The target is a HigA family antidote protein from an addiction module of an unclassified Methylobacterium.

Target sequence: MPIMSYRLQNPGHPGGYVLRNVIEPRDLTVMDAASLLDVPRQALFDFLNEKVPLTAELAFRIETVFGIEMETLMDMQTQFDIAEARKQFQPLRTELAAKARAPMPGSAQQPADIPMRTVVRRSSALA

Starting nanobody sequence: QVQLQESGGGLVQPGGSLRLSCAASGTDVSSLLLGWYRQAPGKERELVASITLSGSTNYAESVEGRFTISRDNVKNTLYLQMNSLKPEDTAMYYCRDLDTGSWGQGTQVTVSS

Folding the sequences together gives this model.
């Protein structure tokens, strides 16, 4: 069972992969492919155009009809989602890291014998 | 029904460039899944490039790095920029609607010294 152990730079959306490796090589139109998969044409069209994420049901149908493993397709969707989230939330990483290093307001009780504590510092390379 | 009309073909020397155009009418190019195909004499029609609505592209291995597919929604036109042309690129080039399978009329590209 393959586990993605490294970060892909620009993982592709599974819709483009299916278009390129399944639909186009078989010279199928989207209309024909949707009929074979027994899904609405618009739903398949939107997926192949990378407008919507892969669902597990569609992945199962594609595996059943075309033989591409559903694990392969769903792993692509997961890697695509991870990469998009990292781009979208990059500014949040800096903000959260700063908050993790700051002392909590009002959280300290001061027993009479507690020495000064060093603030725990987190490296920006925590991955 | 969408109508597709190719243009921009011609005679060019090896190493030259051409830009093919595919004008769409009857609907917006922004809503179409389009590709470029070519057919050399005596050969089967083959996919050259395609572009999804999100802008993801696919290229035949023989043209990758030399050809670029793009879309201009204002002009309602699909383009194929062909650089570093080789004699083996000689073919009739077609625009195709990959949703329905509709073809354009084609435009001839001839690469010859």
């Amino acid at each position: 069972m393959p586990i993605m152990s490294y970060r892909l730079q620009n993982p592709g959306h599974p819709g483009g992969y299916v278009l390129r490796n399944v639909i186009e090589p078989r010279d199928l139109t989207v209309m024909d492919a949707a009929s074979l998969l027994d899904v609405p044409r618009q739903a398949l069209f939107d997926f192949l155009n990378e407008k919507v994420p892969l669902t597990a049901e569609l992945a199962f149908r594609i595996e059943t009809v075309f033989g591409i493993e559903m694990e392969t397709l769903m792993d692509m969707q997961t890697q695509f989602d991870i990469a998009e989230a990292r781009k979208q939330f990059q500014p949040l990483r800096t903000e959260l890291a700063a908050k993790a290093r700051a002392p909590m307001p009002g959280s300290a009780q001061q027993p009479a014998d507690i020495p000064m504590r060093t603030v725990v510092r987190r490296s920006s390379a925590l991955a | 029904q969408v109508q597709l009309q190719e243009s921009g073909g011609g005679l060019v020397q090896p190493g030259g460039s051409l830009r093919l155009s595919c004008a769409a009418s009857g609907t917006d190019v922004s809503s179409l899944l389009l590709g470029w195909y070519r057919q050399a004499p005596g050969k089967e029609r083959e996919l050259v490039a395609s572009i999804t609505l999100s802008g993801s592209t696919n290229y035949a291995e023989s043209v990758e790095g030399r050809f670029t597919i793009s879309r201009d929604n204002v002009k309602n036109t699909l383009y194929l920029q062909m650089n570093s042309l080789k004699p083996e690129d000689t073919a009739m080039y077609y625009c195709r609607d990959l949703d329905t399978g509709s073809w354009g009329q084609g435009t001839q590209v001839t690469v010859s010294s």

The site spans helices and loops of the target. Leu19, Val30, Met31 and Phe45 offer hydrophobic surface, Glu24, Asp27 and Glu50 bring negative charge, Arg20 and Arg41 bring positive charge, and Asn49 is a polar partner. The nanobody meets them with its three binding loops, CDR1 to CDR3, and part of its framework.

Residues are numbered sequentially along each chain, without an antibody numbering scheme. Every mutation is in the binder, and each trial starts from the running best. All structures and outcomes here are computed predictions, with no experimental test behind them.

## Trial 1: Positions 50, 53 and 99

The mutations are serine 50 to asparagine, leucine 53 to serine and aspartate 99 to phenylalanine. Ser50 hydrogen-bonds to target Glu24, and Leu53 rests against target Phe45 and Asn49. Asp99 forms a salt bridge with target Arg41 and backbone hydrogen bonds with target Val30 and Met31.

Carrying these mutations, the binder is predicted to attach far less firmly. Asn50 keeps its hydrogen bond, but Ser53 gives up the packing, and Phe99, though still in contact, loses the salt bridge and backbone bonds. Losses at either position could be responsible.

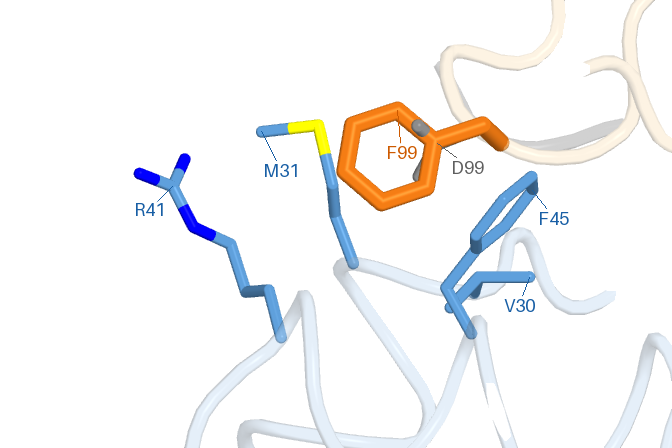
Aspartate 99 to phenylalanine, with the old side chain in gray, the new one in orange, and target Val30, Met31, Arg41 and Phe45 in blue. Each close-up shows one of several predicted models, with close polar atoms joined by dashes; some don't hold up in repeat predictions, and the text doesn't count them.

## Trial 2: Positions 33, 98 and 99

This trial changes leucine 33 to arginine, leucine 98 to aspartate and aspartate 99 to serine. Leu33, in CDR1, lies against target Leu19 and Phe45. Both CDR3 residues bond to the backbone of target Val30, and Asp99 pairs with target Arg41.

In this variant, the modelled bond with the target is much weaker than in the running best. No reliable bound arrangement emerges. A charge beside hydrophobic surface and a missing salt bridge are both plausible causes.

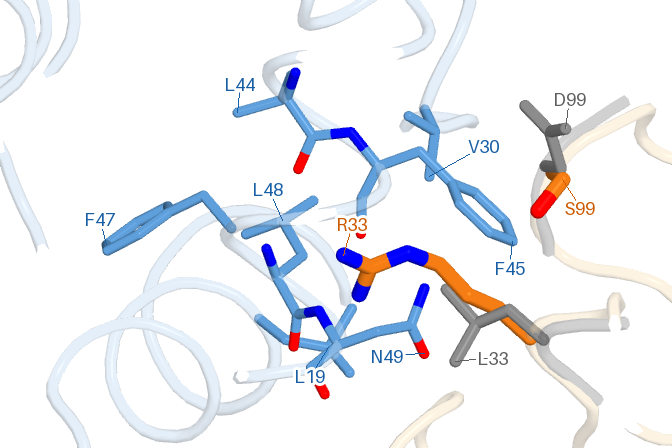
Aspartate 99 to serine and leucine 33 to arginine, overlaid on the earlier pose near target Leu19, Val30 and Phe45.

## Trial 3: Positions 33, 58 and 99

Leucine 33 to arginine and aspartate 99 to serine now come with asparagine 58 to aspartate. Leu33 and Asp99 both touch target Phe45, while Asn58 leans on target Arg20 and hydrogen-bonds to target Glu24.

For this variant, the interface is expected to bind far worse. The binder cannot be placed with confidence. Suspicion falls on the mutations shared with trial 2, though Asp58 might also repel target Glu24.

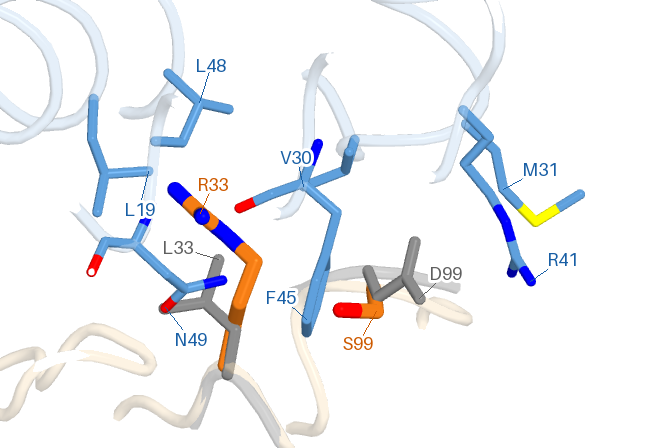
Aspartate 99 to serine and leucine 33 to arginine, superimposed on the earlier pose with target Leu19, Arg41 and Phe45.

## Trial 4: Position 98

The single mutation is leucine 98 to glycine. Leu98 sits in CDR3, its backbone hydrogen-bonded to that of target Val30.

The predicted affinity, set against the running best, comes out far behind. Gly98 keeps the backbone bond, but neighbouring Asp99 no longer packs against target Val30. Glycine removes bulk and adds flexibility, so the leucine side chain probably helps hold the loop in shape.

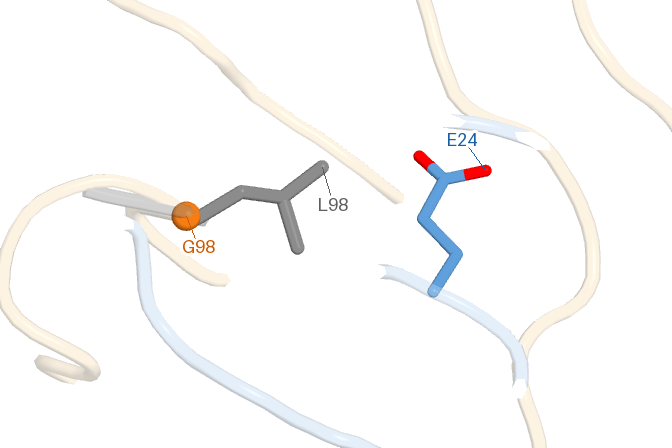
Leucine 98 to glycine, shown with target Glu24.

## Trial 5: Position 58

Here the change is asparagine 58 to glutamate, in CDR2. Asn58 contacts target Arg20 and hydrogen-bonds to target Glu24.

With glutamate here, the binder is expected to attach much less firmly. Glu58 still lies against target Arg20, but forms no salt bridge with it and loses the hydrogen bond. The likely problem is a negative charge next to the target's acidic Glu24.

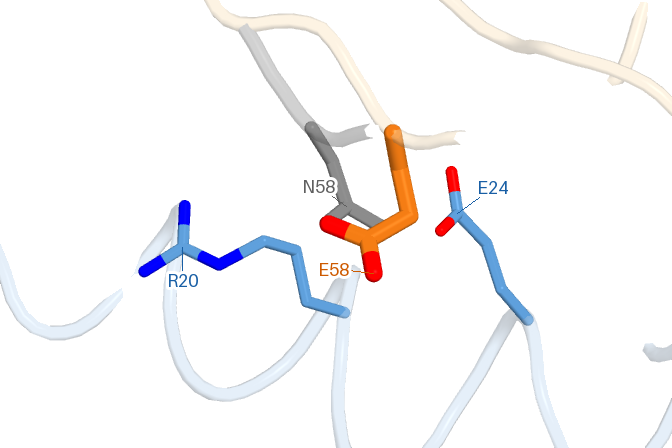
Asparagine 58 to glutamate, with target Arg20 and Glu24.

## Trial 6: Position 58 again

Asparagine 58 to glutamine keeps the neutral amide that meets target Arg20 and Glu24, on a side chain one carbon longer.

In the glutamine variant, the predicted bond with the target is weaker than in the running best. Gln58 trades its old partners for target Gly16, touching it and hydrogen-bonding to its backbone. Since the charge is unchanged, reach seems to matter here too.

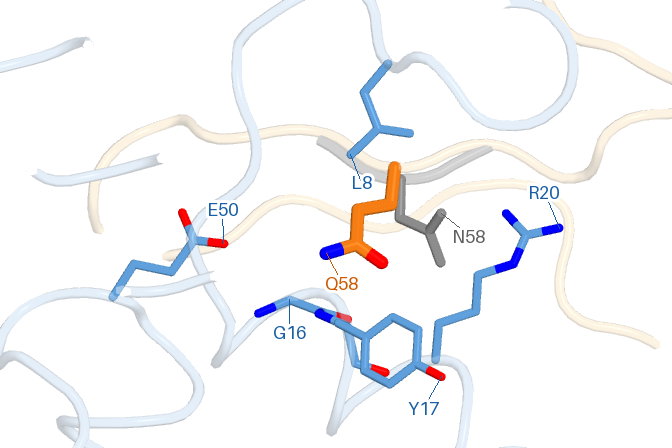
Asparagine 58 to glutamine, with the old binder overlaid on the new pose near target Gly16, Tyr17 and Arg20.

## Trial 7: Position 101

The mutation is glycine 101 to lysine. This CDR3 glycine only grazes target Thr29.

For the lysine variant, the modelled interface binds far worse. There is no dependable pose, so contacts cannot explain the result. The position may lack room for a long side chain, or the loop may need a backbone shape that glycine adopts easily.

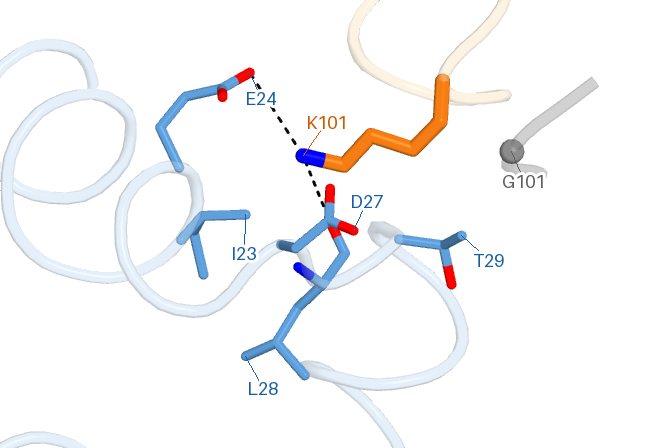
Glycine 101 to lysine, near target Asp27, Leu28 and Thr29.

## Trial 8: Position 33

Leucine 33 to arginine now appears alone, replacing the side chain that rests on target Leu19 and Phe45.

Its computed affinity falls far behind that of the running best, and no clear binding geometry emerges. Burying a long, charged side chain against hydrophobic residues is probably too costly. This mutation could be enough to account for trials 2 and 3, although that does not clear its companions there.

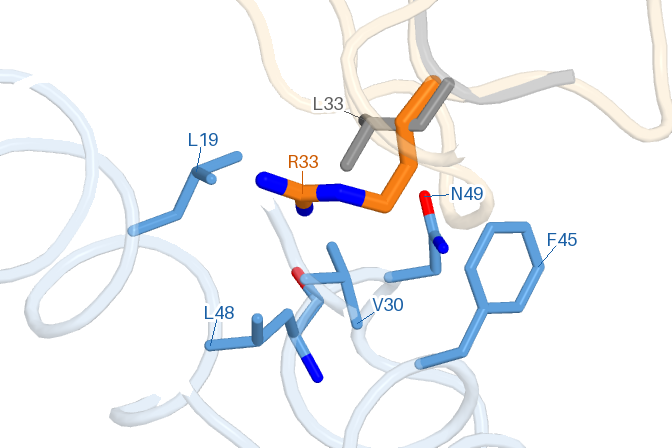
Leucine 33 to arginine, placed on the earlier pose with target Leu19, Phe45 and Leu48.

## Trial 9: Positions 50, 52 and 98

The mutations are serine 50 to threonine, threonine 52 to valine and leucine 98 to methionine. Ser50 hydrogen-bonds to target Glu24, Thr52 touches target Asn49, and Leu98 bonds to the backbone of target Val30.

Carrying all three, the binder is predicted to attach more firmly, and it becomes the running best. Thr50 only brushes target Arg20, Val52 contacts target Asn49 and Glu50, and Met98 exchanges the backbone bond for packing against target Leu19 and Glu24.

Elsewhere, binder Tyr37 gains a hydrogen bond to target Glu24, and binder Ser54 a backbone bond to target Asn49, while binder Leu33 and Asp99 shed some contacts. The new packing may outweigh those losses, but no single mutation can take the credit.

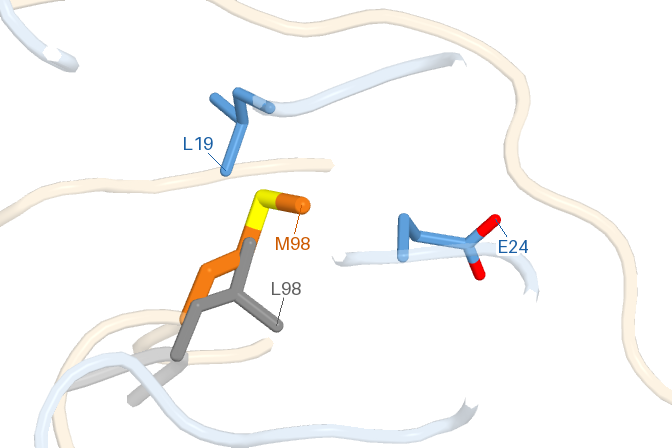
Leucine 98 to methionine, with target Leu19 and Glu24.

## Trial 10: Positions 31, 50 and 54

The new running best receives serine 31 to glycine, threonine 50 to isoleucine and serine 54 to lysine. Ser31 and Thr50 lightly touch target Phe45 and Arg20, respectively. Ser54 bonds to the backbone of target Asn49 and contacts target Glu50.

In this variant, the computed bond with the target is weaker than in the running best. Gly31 stays peripheral, Ile50 packs against target Leu19 and Arg20, and CDR3 regains backbone bonds. Lys54, however, loses its backbone bond and touches target Glu50 without a salt bridge. That loss may count for more than the added contacts.

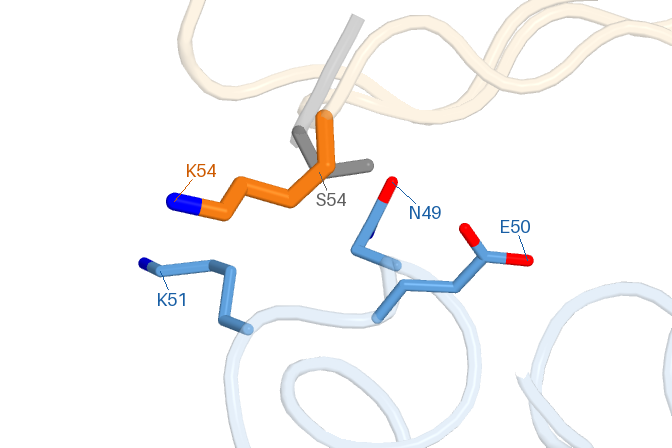
Serine 54 to lysine, beside target Asn49, Glu50 and Lys51.

## Trial 11: Positions 31, 33 and 53

This trial combines serine 31 to alanine, leucine 33 to arginine and leucine 53 to proline. Ser31 skims target Phe45, Leu33 touches target Leu19, and Leu53 packs against target Phe45 and Asn49, bonding to the latter through its backbone.

The resulting interface is predicted to bind far worse, with no trustworthy pose. Arg33 is already suspect from trial 8, and proline, which lacks a backbone amide hydrogen, could also disturb CDR2.

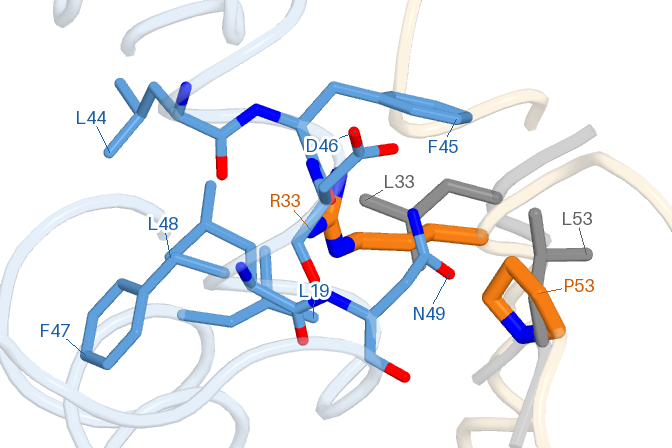
Leucine 33 to arginine and leucine 53 to proline, overlaid on the earlier pose with target Leu19, Phe45 and Asn49.

## Trial 12: Position 54

The lone change is serine 54 to aspartate. Ser54 sits against target Glu50 and shares a backbone hydrogen bond with target Asn49.

Set against the running best, the modelled affinity comes out far behind. The binder's placement is uncertain, but repulsion from target Glu50 is a reasonable guess. Since the lysine variant also trails, albeit with other mutations, a small neutral residue may suit this spot.

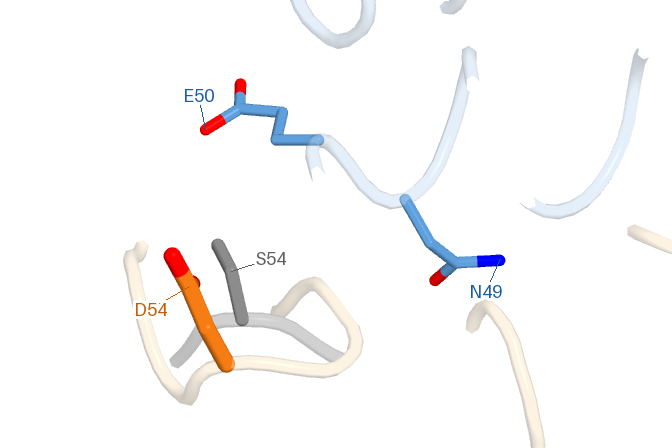
Serine 54 to aspartate, superimposed on the earlier pose beside target Asn49 and Glu50.

## Trial 13: Position 98 again

Methionine 98 to asparagine alters the side chain lying against target Leu19 and Glu24.

Carrying asparagine, the binder is expected to hold the target far less firmly. Asn98 bonds to the backbone of target Val30 but loses methionine's packing. Binder Tyr37 also stops packing against target Glu24, and binder Asn58 loses a hydrogen bond to target Arg20. As with glycine, a backbone bond apparently cannot replace hydrophobic bulk.

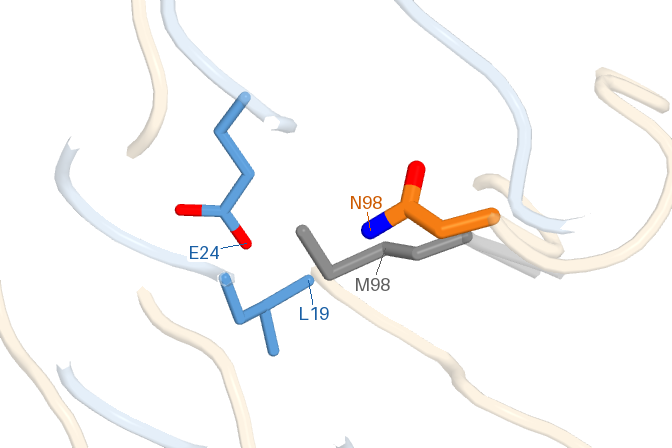
Methionine 98 to asparagine, with target Leu19 and Glu24.

## Trial 14: Positions 53, 99 and 100

The mutations are leucine 53 to valine, aspartate 99 to glycine and threonine 100 to tyrosine. Leu53 and Asp99 both contact target Phe45, Asp99 pairs with target Arg41, and Thr100 just reaches target Thr29.

In this variant, the predicted bond is much weaker than in the running best. Tyr100 packs against target Met31 and Arg41 and hydrogen-bonds to the latter, but the salt bridge is gone. Neither Val53 nor Gly99 packs against target Phase45, and binder Tyr37 lets go of target Glu24. The tyrosine's contacts seem too little to compensate.

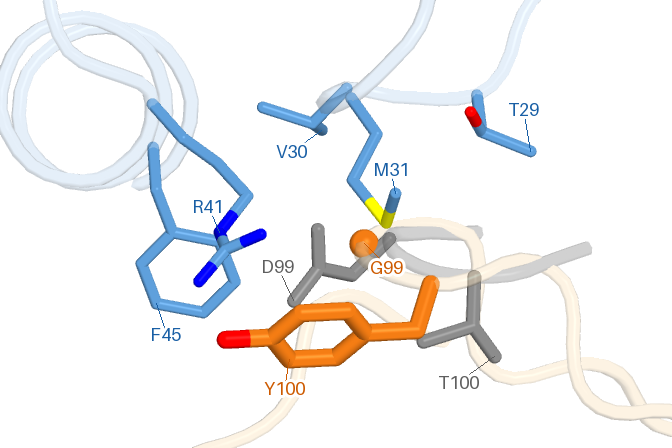
Aspartate 99 to glycine and threonine 100 to tyrosine, with target Met31, Arg41 and Phe45.

## Trial 15: Positions 53, 56 and 98

Leucine 53 to glutamate and serine 56 to glutamate accompany methionine 98 to leucine. Leu53 touches target Phe45 and Asn49, Ser56 hydrogen-bonds to target Glu50, and Met98 meets target Leu19 and Glu24.

For this variant, the computed interface binds far worse, and its geometry is unresolved. The starting design accommodates Leu98, so the likelier cause is the pair of acids in a loop facing target Glu50.

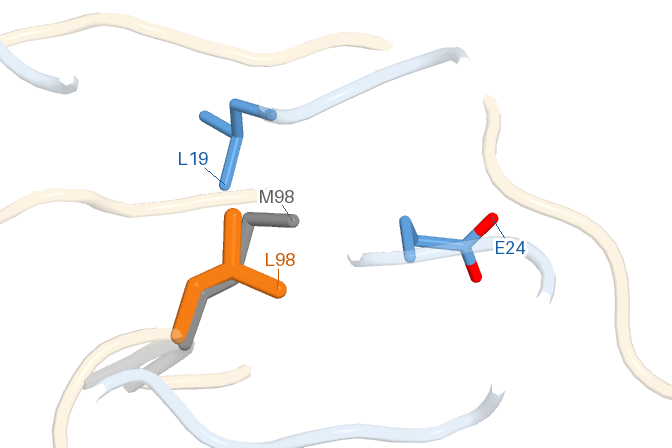
Methionine 98 to leucine, placed on the earlier pose with target Leu19 and Glu24.

## Trial 16: Positions 33, 58 and 101

This trial changes leucine 33 to asparagine, asparagine 58 to tyrosine and glycine 101 to serine. Leu33 contacts target Leu19, Asn58 hydrogen-bonds to target Arg20, and Gly101 grazes target Thr29.

The expected affinity lands far behind the running best. Without a credible pose, the cause stays open: Asn33 removes hydrophobic surface, while the other two add bulk where larger residues have already fared poorly.

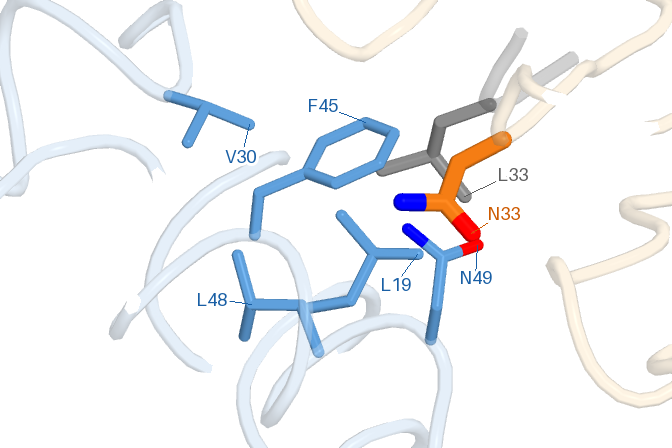
Leucine 33 to asparagine, overlaid on the earlier pose near target Leu19, Val30 and Phe45.

## Trial 17: Positions 33, 50 and 53

The mutations are leucine 33 to tyrosine, threonine 50 to glutamate and leucine 53 to tyrosine. The leucines rest on target Leu19 and Phase45, respectively, and Thr50 brushes target Arg20.

With these changes, the binder is predicted to attach far less firmly, and it finds no convincing position. The rings may be too large for the leucines' spaces, and binder Glu50 may repel target Glu24.

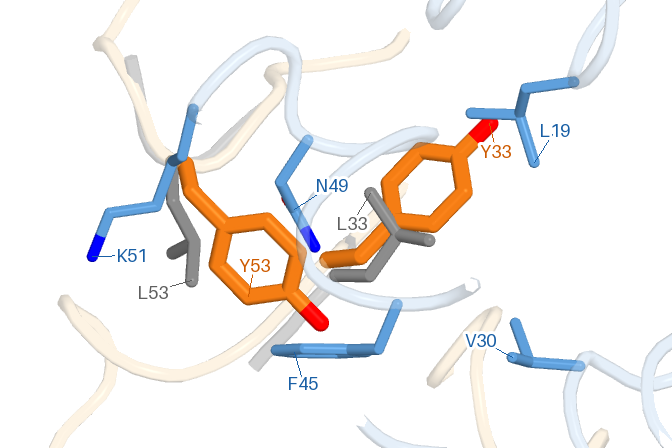
Leucine 53 to tyrosine and leucine 33 to tyrosine, superimposed on the earlier pose with target Leu19, Phe45 and Asn49.

## Trial 18: Position 52

Valine 52 to leucine lengthens a CDR2 side chain that touches target Asn49 and Glu50.

In the leucine variant, the modelled bond with the target is stronger than in the running best, and the mutation is kept. Leu52 itself packs only against target Glu50, but binder Leu33 regains target Phase45, and binder Met98 and Asp99 recover backbone bonds to target Val30 and Met31, respectively. The benefit seems indirect, perhaps from better seating of the whole nanobody.

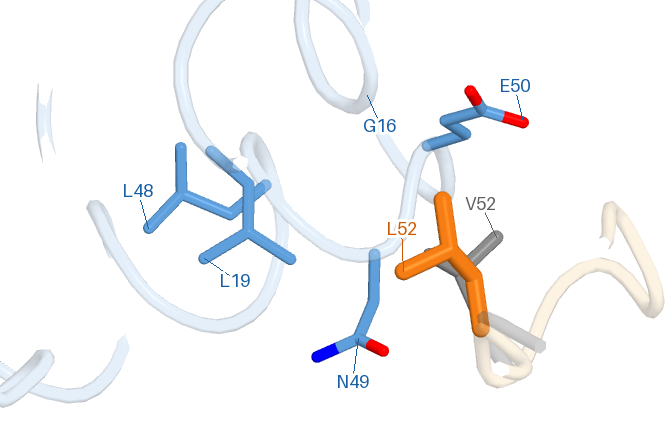
Valine 52 to leucine, with target Leu19, Leu48, Asn49 and Glu50.

## What this target wants

The best design overall comes from trial 18 and is predicted to bind better than the start. Its net changes are serine 50 to threonine, threonine 52 to leucine and leucine 98 to methionine.

Final sequence: QVQLQESGGGLVQPGGSLRLSCAASGTDVSSLLLGWYRQAPGKERELVATILLSGSTNYAESVEGRFTISRDNVKNTLYLQMNSLKPEDTAMYYCRDMDTGSWGQGTQVTVSS

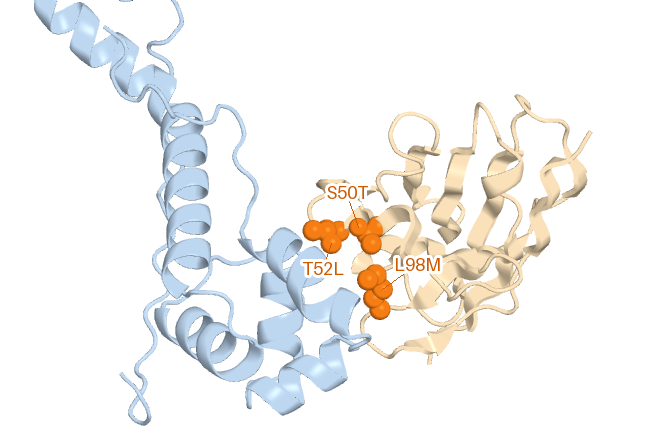
The final complex, with the target in pale blue, the binder in pale orange and the side chains that differ from the start as orange spheres.

The predictions favor medium-sized hydrophobic side chains over target Leu19 and Phe45, supplied by binder Leu33, Leu53 and Met98, along with leucine over valine at binder position 52. Around these they favor well-placed polar groups. Binder Asp99 pairs with target Arg41, the CDR3 backbone bonds to target Val30 and Met31, binder Ser54 and Ser56 hydrogen-bond to target Glu50, and binder Asn58 fits against target Arg20. The case for Leu53, Ser56 and Asp99 is less direct, since they change only alongside other residues.

The predictions disfavor arginine at binder position 33, acids at 54 and 58, a longer amide at 58, glycine or asparagine at 98, and lysine at 101. The designs they prefer adjust hydrophobic packing modestly and add no new charge to the interface.